The target was a STAS domain-containing protein from Chloroflexota.

Target sequence: MPEQRSRSDMLEMTSSTQTGRFPITIIRVAGNVDTSNYQTFQEYLNKQVADGARRVLLDFKRTGRITSAGLRAIHNLFHALRDIHKDADDDELRKLMSAGAYKAPYLKAVYLSNEVAEVFRLAGFEIYIEIFDDEEAALNSFR

Starting minibinder sequence: NEEIRRKYKTLGELTAINLGRLGAIFNTRYSGKDSKAKDKKTRDLENAFFALLAIIIKLYLKILKLEAEDERRRTGIN

Here is the predicted structure of the unmutated complex.
């Protein structure tokens, strides 16, 4: 059994389902996501989708940093969810994103640190992933 | 120095806007209605995008660290 390490050295993730009008999977990420553990992060996200997650809220309250490898895992999550939902044709999506008017209805994030928020901005994620400061507001934004 | 910090903050914002536009383009092309949008050429472009993003993030964070160290040295002299 692996022994517990410092929080900065270990990536841990938990998830819970908020039930209501429809289920929302809250994935709580603790620790930094970097090149040493991004595959674990990617595999966890893949497993959540495989287990039935359809609307996902990423909670980064306990995450100080995410590298580009972690951003790629989030990018892959978006495409996996979009493939499942089939919620917009390609022409509509392209028009909305070009106008800066698209927000993914099934993928949102909450509690980004200043550094993670800057990395999201540099990656362009803020264009299509809604970012919240409050979990209840984020949950209420899902349709 | 505050002028240097302001200059790099503005550059970071401009970089974010341009990288955001590239990301949107990849998402649009990558999300085509057939699975051919996920072919090798599309994956090679995606790999290049994330490789460049990694470099830009590292440089941006390094500049912030050097600015903090320079400010600490200046205040420590006073």
């Amino acid at each position: 059994m692996p022994e517990q390490r410092s929080r900065s050295d270990m990536l841990e993730m938990t998830s819970s389902t908020q039930t209501g009008r429809f289920p929302i999977t809250i994935i709580r990420v603790a620790g930094n996501v970097d090149t040493s553990n991004y595959q674990t992060f990617q595999e966890y996200l893949n497993k959540q989708v495989a287990d039935g997650a359809r609307r996902v809220l990423l909670d980064f309250k306990r995450t100080g940093r995410i590298t580009s490898a972690g951003l790629r895992a989030i990018h892959n999550l978006f495409h996996a969810l979009r493939d499942i939902h089939k919620d917009a044709d390609d022409d509509e999506l392209r028009k909305l994103m070009s106008a800066g008017a698209y927000k993914a209805p099934y993928l949102k994030a909450v509690y980004l640190s200043n550094e993670v928020a800057e990395v999201f901005r540099l990656a362009g994620f803020e264009i299509y992933i809604e970012i919240f400061d409050d979990e209840e507001a984020a949950l209420n934004s899902f349709r | 120095n505050e002028e240097i910090r302001r200059k790099y903050k503005t550059l970071g914002e401009l970089t974010a806007i341009n990288l955001g536009r590239l990301g949107a383009i990849f998402n649009t092309r990558y999300s085509g209605k057939d699975s051919k949008a996920k072919d090798k050429k599309t994956r090679d472009l995606e790999n290049a995008f994330f490789a460049l993003l990694a470099i830009i993030i590292k440089l941006y964070l390094k500049i912030l660290k050097l600015e903090a160290e320079d400010e600490r040295r200046r205040t420590g002299i006073n």

All structures and effects on binding described here were computed, and none was measured in an experiment.

## Trial 1: E46F and F50Q

With E46F and F50Q in the binder's second helix, the modelled interaction got much weaker. In the parent sequence, E46 formed a salt bridge with target R72 and a hydrogen bond with H75, while F50 packed against target L71, R72 and H75. The variant could not be placed confidently on the target. Losing the charge pair, the aromatic packing or both may have been responsible.

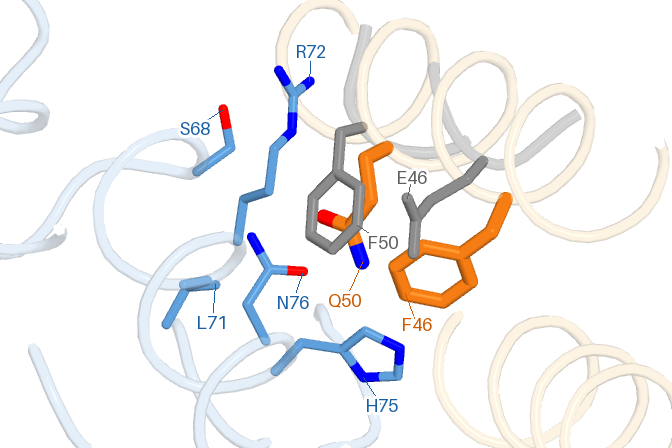
E46F and F50Q near target L71, R72 and H75, with old side chains in gray, new ones in orange and target residues in blue. In every panel, a dashed line is a polar contact in that particular model; the text goes by what most predictions agree on, which may be fewer bonds.

## Trial 2: G12H and K33Y

G12H in the first helix and K33Y in the loop left the modelled interaction essentially unchanged. G12 had only grazed target L122, whereas H12 hydrogen-bonded to target R121. K33 had no stable partner, and Y33 merely brushed target R82, D83, D89 and D90. Elsewhere, binder S31 gained packing on target H79, but T15 lost target L122 and F50 lost target L71, so gains and losses may have cancelled.

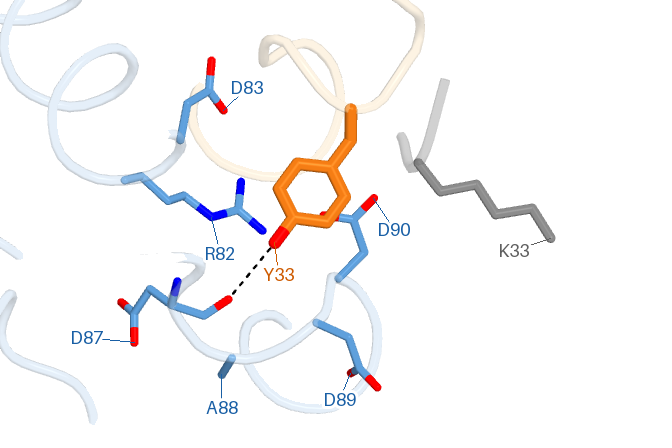
K33Y near target R82, D83, D89 and D90, with the old binder laid onto the new pose.

## Trial 3: L19I and F50Q

The modelled interaction became far weaker when L19I, in the first helix, was combined with F50Q. L19 had packed on target L122, and the variant had no reliable pose. Isoleucine preserves hydrophobic character, while glutamine puts a polar amide in place of the ring lying against target L71, R72 and H75. F50Q therefore seemed the likelier cause, though it was not tested alone.

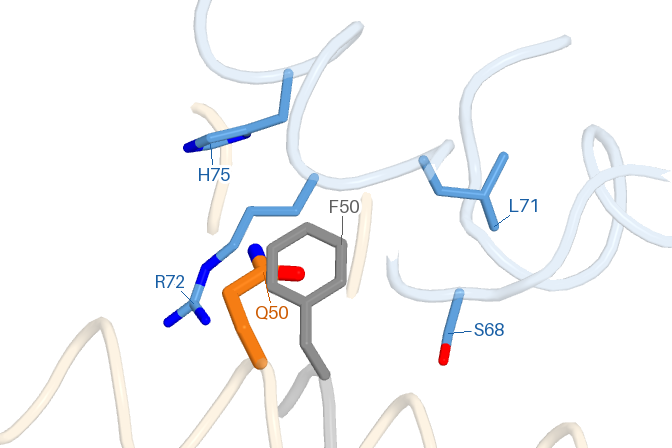
F50Q beside target S68, L71, R72 and H75.

## Trial 4: K33R and E46H

Pairing K33R with E46H weakened the modelled interaction. The new contacts could not be assigned with confidence. K33R kept the charge of a loop residue with no steady hold on the target, whereas E46H removed the carboxylate that had engaged target R72 and H75, making it the more plausible source of the loss.

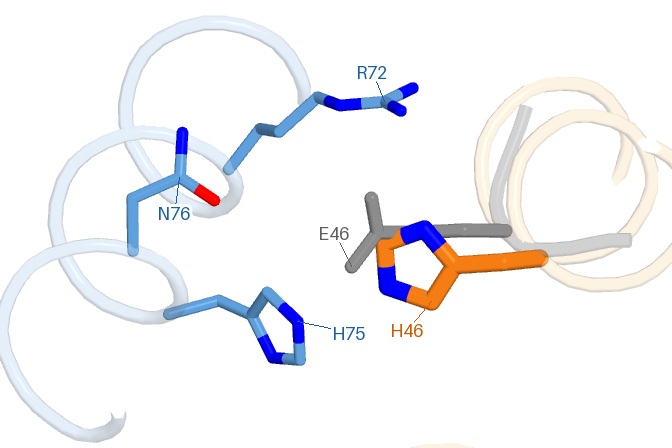
E46H beside target R72, H75 and N76.

## Trial 5: E46F and L61F

E46F and L61F, both in the second helix, gave a weaker modelled interaction. No dependable pose emerged. Phenylalanine could not reproduce the salt bridge from E46 to target R72, and a ring at position 61 may have fitted poorly where leucine had packed against target E115. The two effects could not be separated.

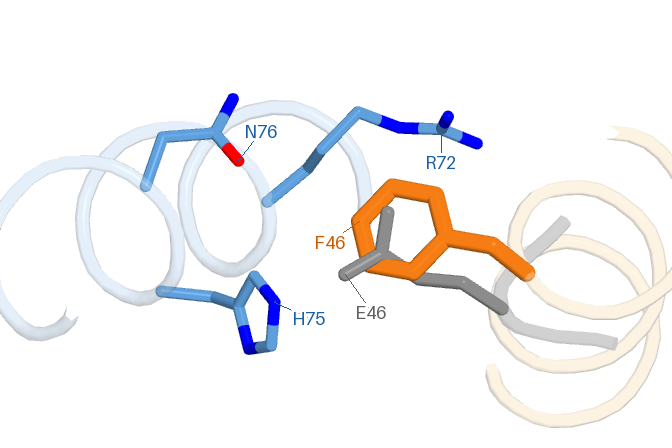
E46F beside target R72, H75 and N76.

## Trial 6: F49Y

F49Y, in the second helix, made no appreciable difference to the modelled interaction. F49 had been in marginal contact with target A123, and the added hydroxyl hydrogen-bonded to that residue's backbone. However, binder T15 and L19 lost their packing on target L122, and A16 lost target R121, possibly offsetting the new bond. The replacement was not kept.

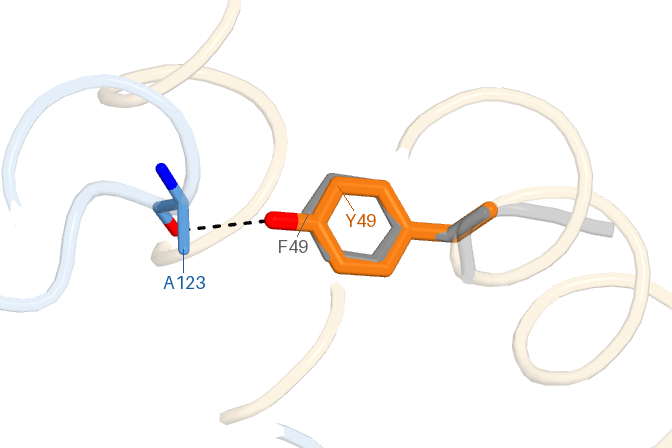
F49Y next to target A123.

## Trial 7: L19M

After L19M, the modelled interaction stayed about as strong as before. Leucine had rested on target L122, while the longer, more flexible methionine rested on target A123. Binder A16 came away from target R121 and L122, and A24 from target M97. The hydrophobic contact apparently moved without any net benefit.

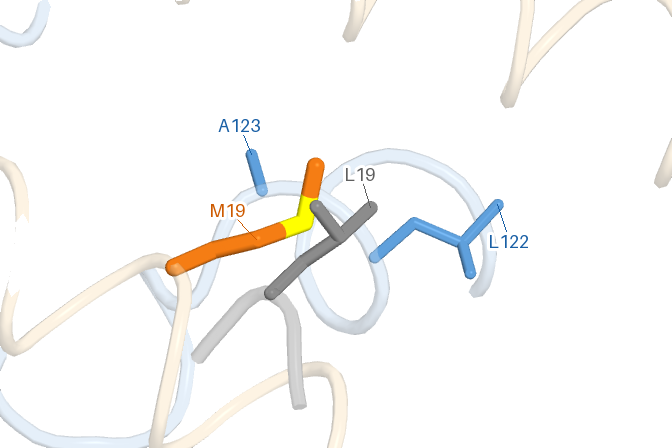
L19M beside target L122 and A123.

## Trial 8: N27L

Making the first-helix replacement N27L left the modelled interaction level with that of the parent sequence. N27 had hydrogen-bonded to target H75 and H79 and packed on H79 and Y128. Leucine packed against target H75, F78, H79, M97 and Y128, and its backbone hydrogen-bonded to R82. This largely aromatic patch seemed to accept hydrophobic packing in exchange for polar bonds.

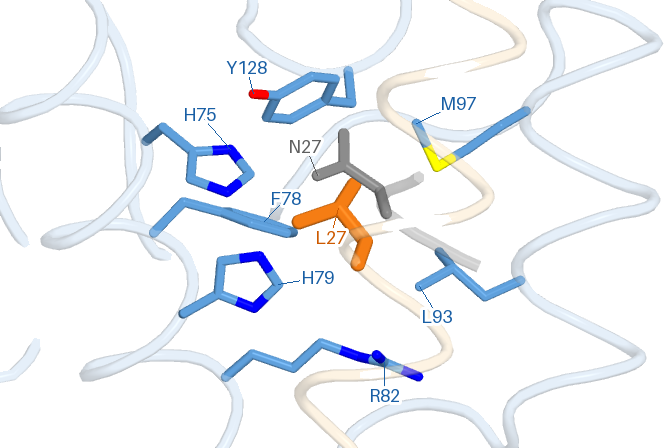
L27 in place of N27, among target H75, F78, H79, R82, M97 and Y128.

## Trial 9: K33D

The loop replacement K33D had little effect on the modelled interaction. Neither lysine nor aspartate held a steady contact with the target, which probably explained why reversing the charge was tolerated. Binder N27 picked up packing on target F78 without an evident benefit.

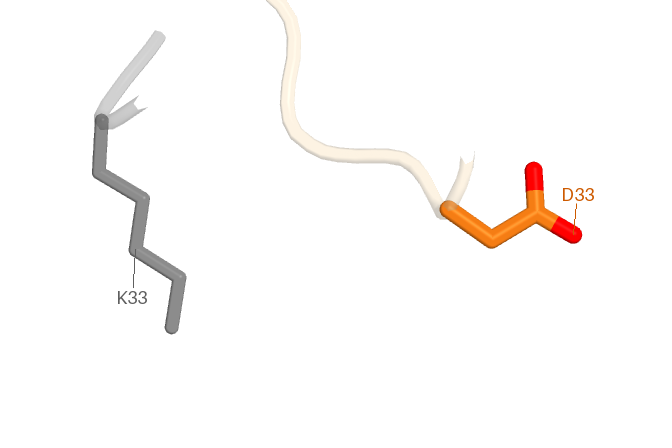
K33D, with the old binder laid onto the new pose and no target residue close enough to draw.

## Trial 10: G32R

With G32R, also in the loop, the modelled interaction held steady. Glycine had lightly touched target D90, but arginine formed no lasting contact with that aspartate or any other target residue. Binder F50 lost its packing on target L71. A nearby opposite charge was apparently not enough to produce a salt bridge.

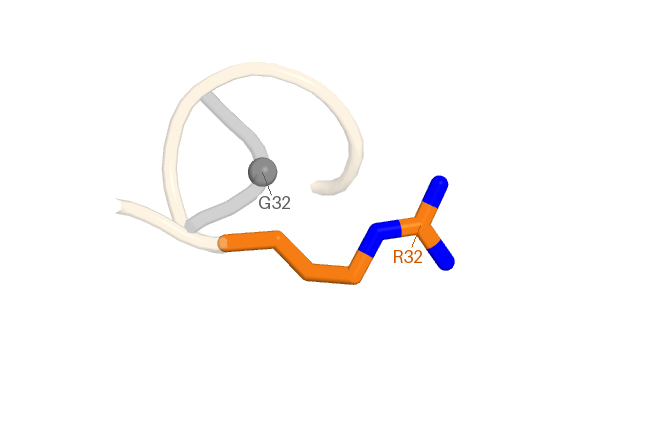
G32R, with the old binder laid onto the new pose and no target residue within drawing range.

## Trial 11: A24K and E46K

A24K and E46K together made the modelled interaction much weaker. The variant's position on the target was uncertain. A24, in the first helix, had packed on target M97, a hydrophobic neighbor that may not suit a long, charged lysine. E46K put a positive charge where glutamate had paired with target R72, so repulsion may also have contributed.

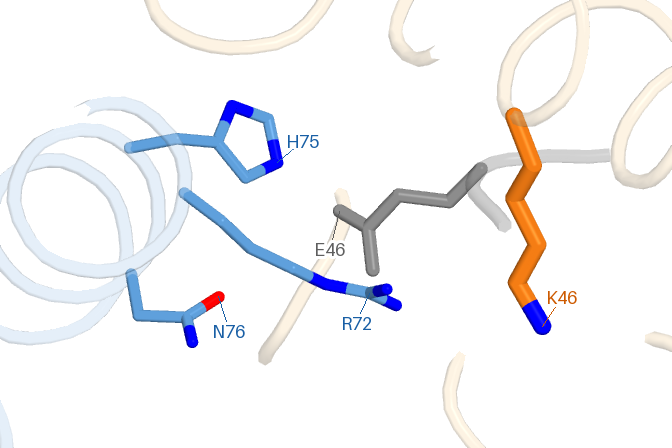
E46K near target R72, H75 and N76, with the variant laid onto the earlier pose.

## Trial 12: L19K and Y60F

With L19K in the first helix and Y60F in the second, the modelled interaction got much stronger. L19 had packed on target L122. Lysine instead hydrogen-bonded to the backbone of target R121, packed on G124 and formed a salt bridge with E126, despite lying near the positive charge of R121. Y60 had packed on target E118 and L122, and F60, lacking the hydroxyl, also reached V119.

The pose shifted as well. Binder L11 gained packing on target L122, L22 on G124 and F26 on M97, while binder A16 lost target R121 and L122, and A24 lost M97. The gain could have come from either replacement or from the fit they produced together. This variant became the parent sequence.

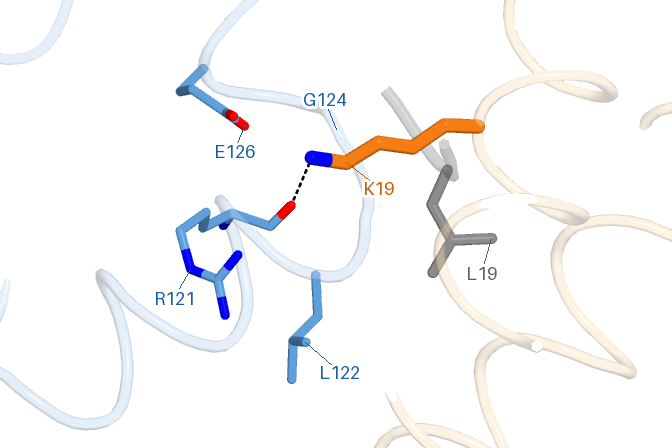
L19K among target R121, L122, G124 and E126.

## Trial 13: F26Y and E46P

A large weakening of the modelled interaction followed F26Y and E46P. In the new parent sequence, first-helix F26 packed among target F78, H79, M97 and Y128, and E46 hydrogen-bonded to target H75 but no longer paired with R72. The variant lacked a trustworthy pose. Proline would remove that bond and could distort the second helix, while the tyrosine hydroxyl might have been hard to bury.

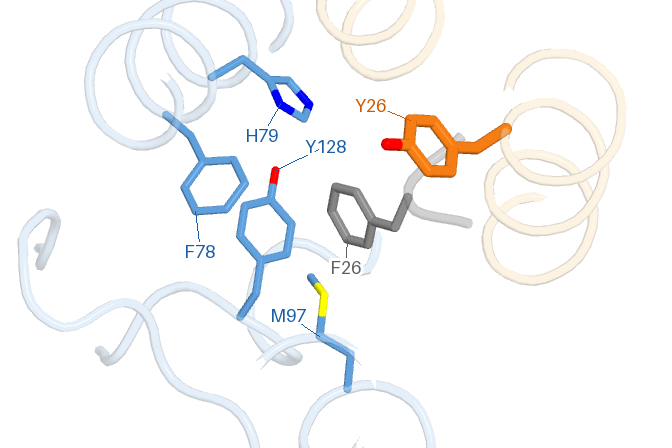
F26Y among target F78, H79, M97 and Y128, with the variant laid onto the earlier pose.

## Trial 14: F49Y

Made on the current parent sequence, F49Y strengthened the modelled interaction. F49 now packed on target A123, and tyrosine again hydrogen-bonded to its backbone. Binder L61 gained packing on target R65 and E115, while F50 lost target F125 and L53 lost target S68. Unlike in trial 6, no first-helix contacts were given up, which may explain why the same bond helped here. F49Y joined L19K and Y60F in the parent sequence.

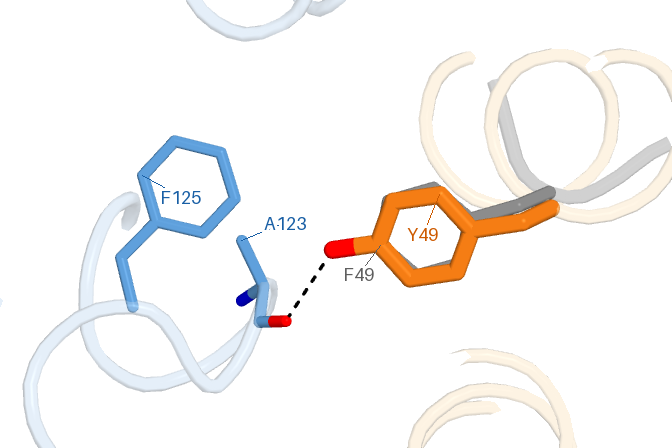
F49Y beside target A123 and F125.

## Trial 15: R29Y and L61A

Combining R29Y with L61A left the modelled interaction far weaker. R29, late in the first helix, had hydrogen-bonded to and packed on target H79 and formed a salt bridge with D83. L61 had packed on target R65 and E115. No pose was convincing, but tyrosine would lose the charge pair and alanine much of the packing, and either could have mattered.

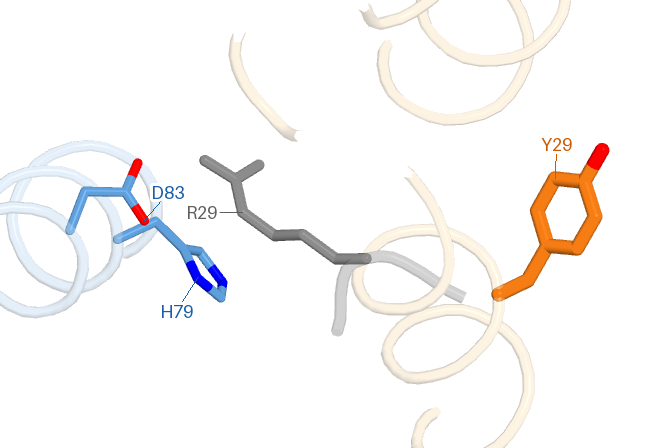
R29Y near target H79 and D83, with the variant laid onto the earlier pose.

## Trial 16: F60S

On its own, F60S made the modelled interaction much weaker. F60 had lain against target E118, V119 and L122, and the serine variant found no confident placement. Both tyrosine and phenylalanine had packed here, suggesting that this surface needed a large ring that a small polar side chain could not replace.

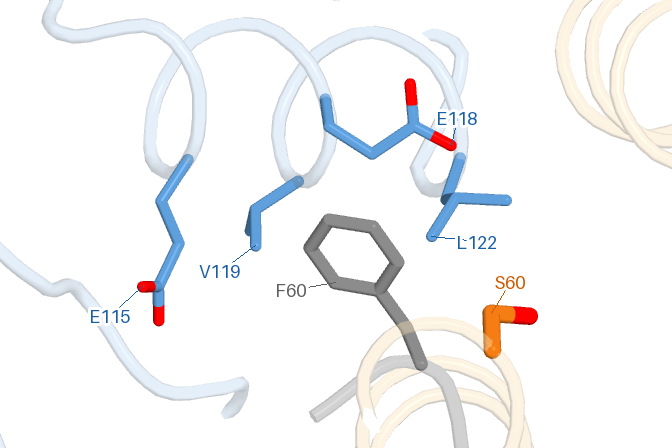
F60S near target E115, E118, V119 and L122.

## Trial 17: L22F and F50V

The pair L22F and F50V sharply weakened the modelled interaction. First-helix L22 had packed on target G124. F50 had packed on target L71, R72 and H75, with a backbone hydrogen bond to S68. The variant's contacts were unresolved. Valine may have been too short to fill the space left by F50, or the new ring at position 22 may have crowded the target's backbone.

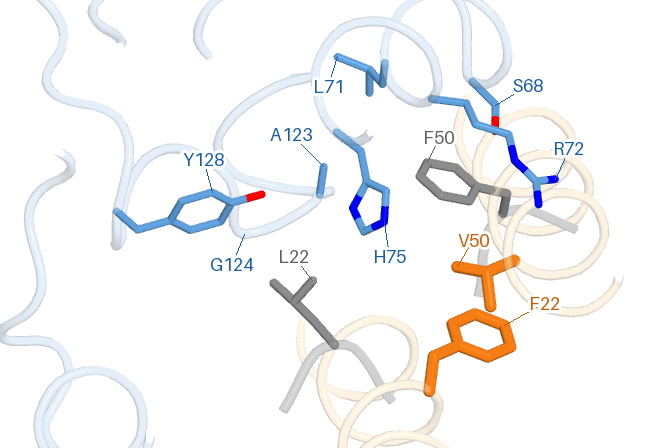
L22F and F50V near target L71, R72, H75 and G124, with the variant laid onto the earlier pose.

## Final design

The best design came from trial 14 and carried L19K, F49Y and Y60F. Its modelled interaction was much stronger than that of the starting design, and its interface was predicted with confidence.

Final sequence: NEEIRRKYKTLGELTAINKGRLGAIFNTRYSGKDSKAKDKKTRDLENAYFALLAIIIKLFLKILKLEAEDERRRTGIN

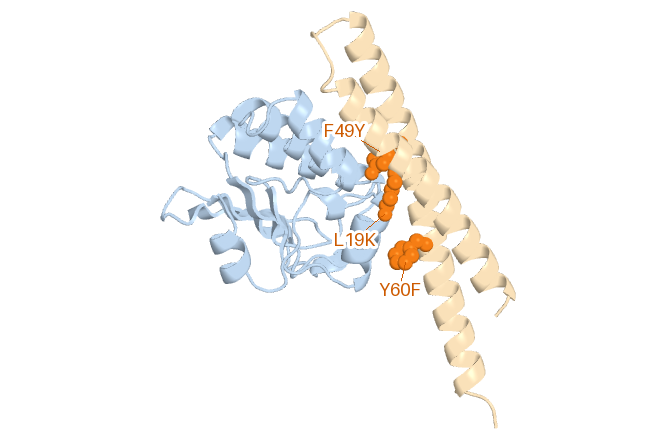
The final complex, with the target in pale blue, the binder in pale orange and side chains that differ from the start as orange spheres.

## What the predictions favored

The predictions favored hydrophobic cover around target V119, L122 and A123, supplied by binder L11, T15, L53, I56, I57 and F60. The clearest requirement was at position 60, where phenylalanine suited the site and serine did not. Aromatic side chains also carried the other side of the interface: binder F50 against target L71, R72 and H75, F26 against target F78, H79, M97 and Y128, and Y30 against target H79, R82, D90, L93 and R94.

Polar groups that reached the target's backbone featured in both gains. Binder Y49 bonded to target A123, though it helped only after the pose shifted. Binder K19, introduced together with F60, bonded to target R121, but its salt bridge to E126 was absent from the final model. Other polar links joined binder E46 to target H75, N47 to R72, and R29 to H79 and D83.

The predictions argued against shrinking F60 or replacing E46 or F50. Every variant altered at 46 or 50 had a weaker modelled interaction, although each carried a second replacement. The same caution, on thinner evidence, applied to R29 and L61. Charge changes at loop positions 32 and 33, which found no steady partner on the target, offered no predicted benefit.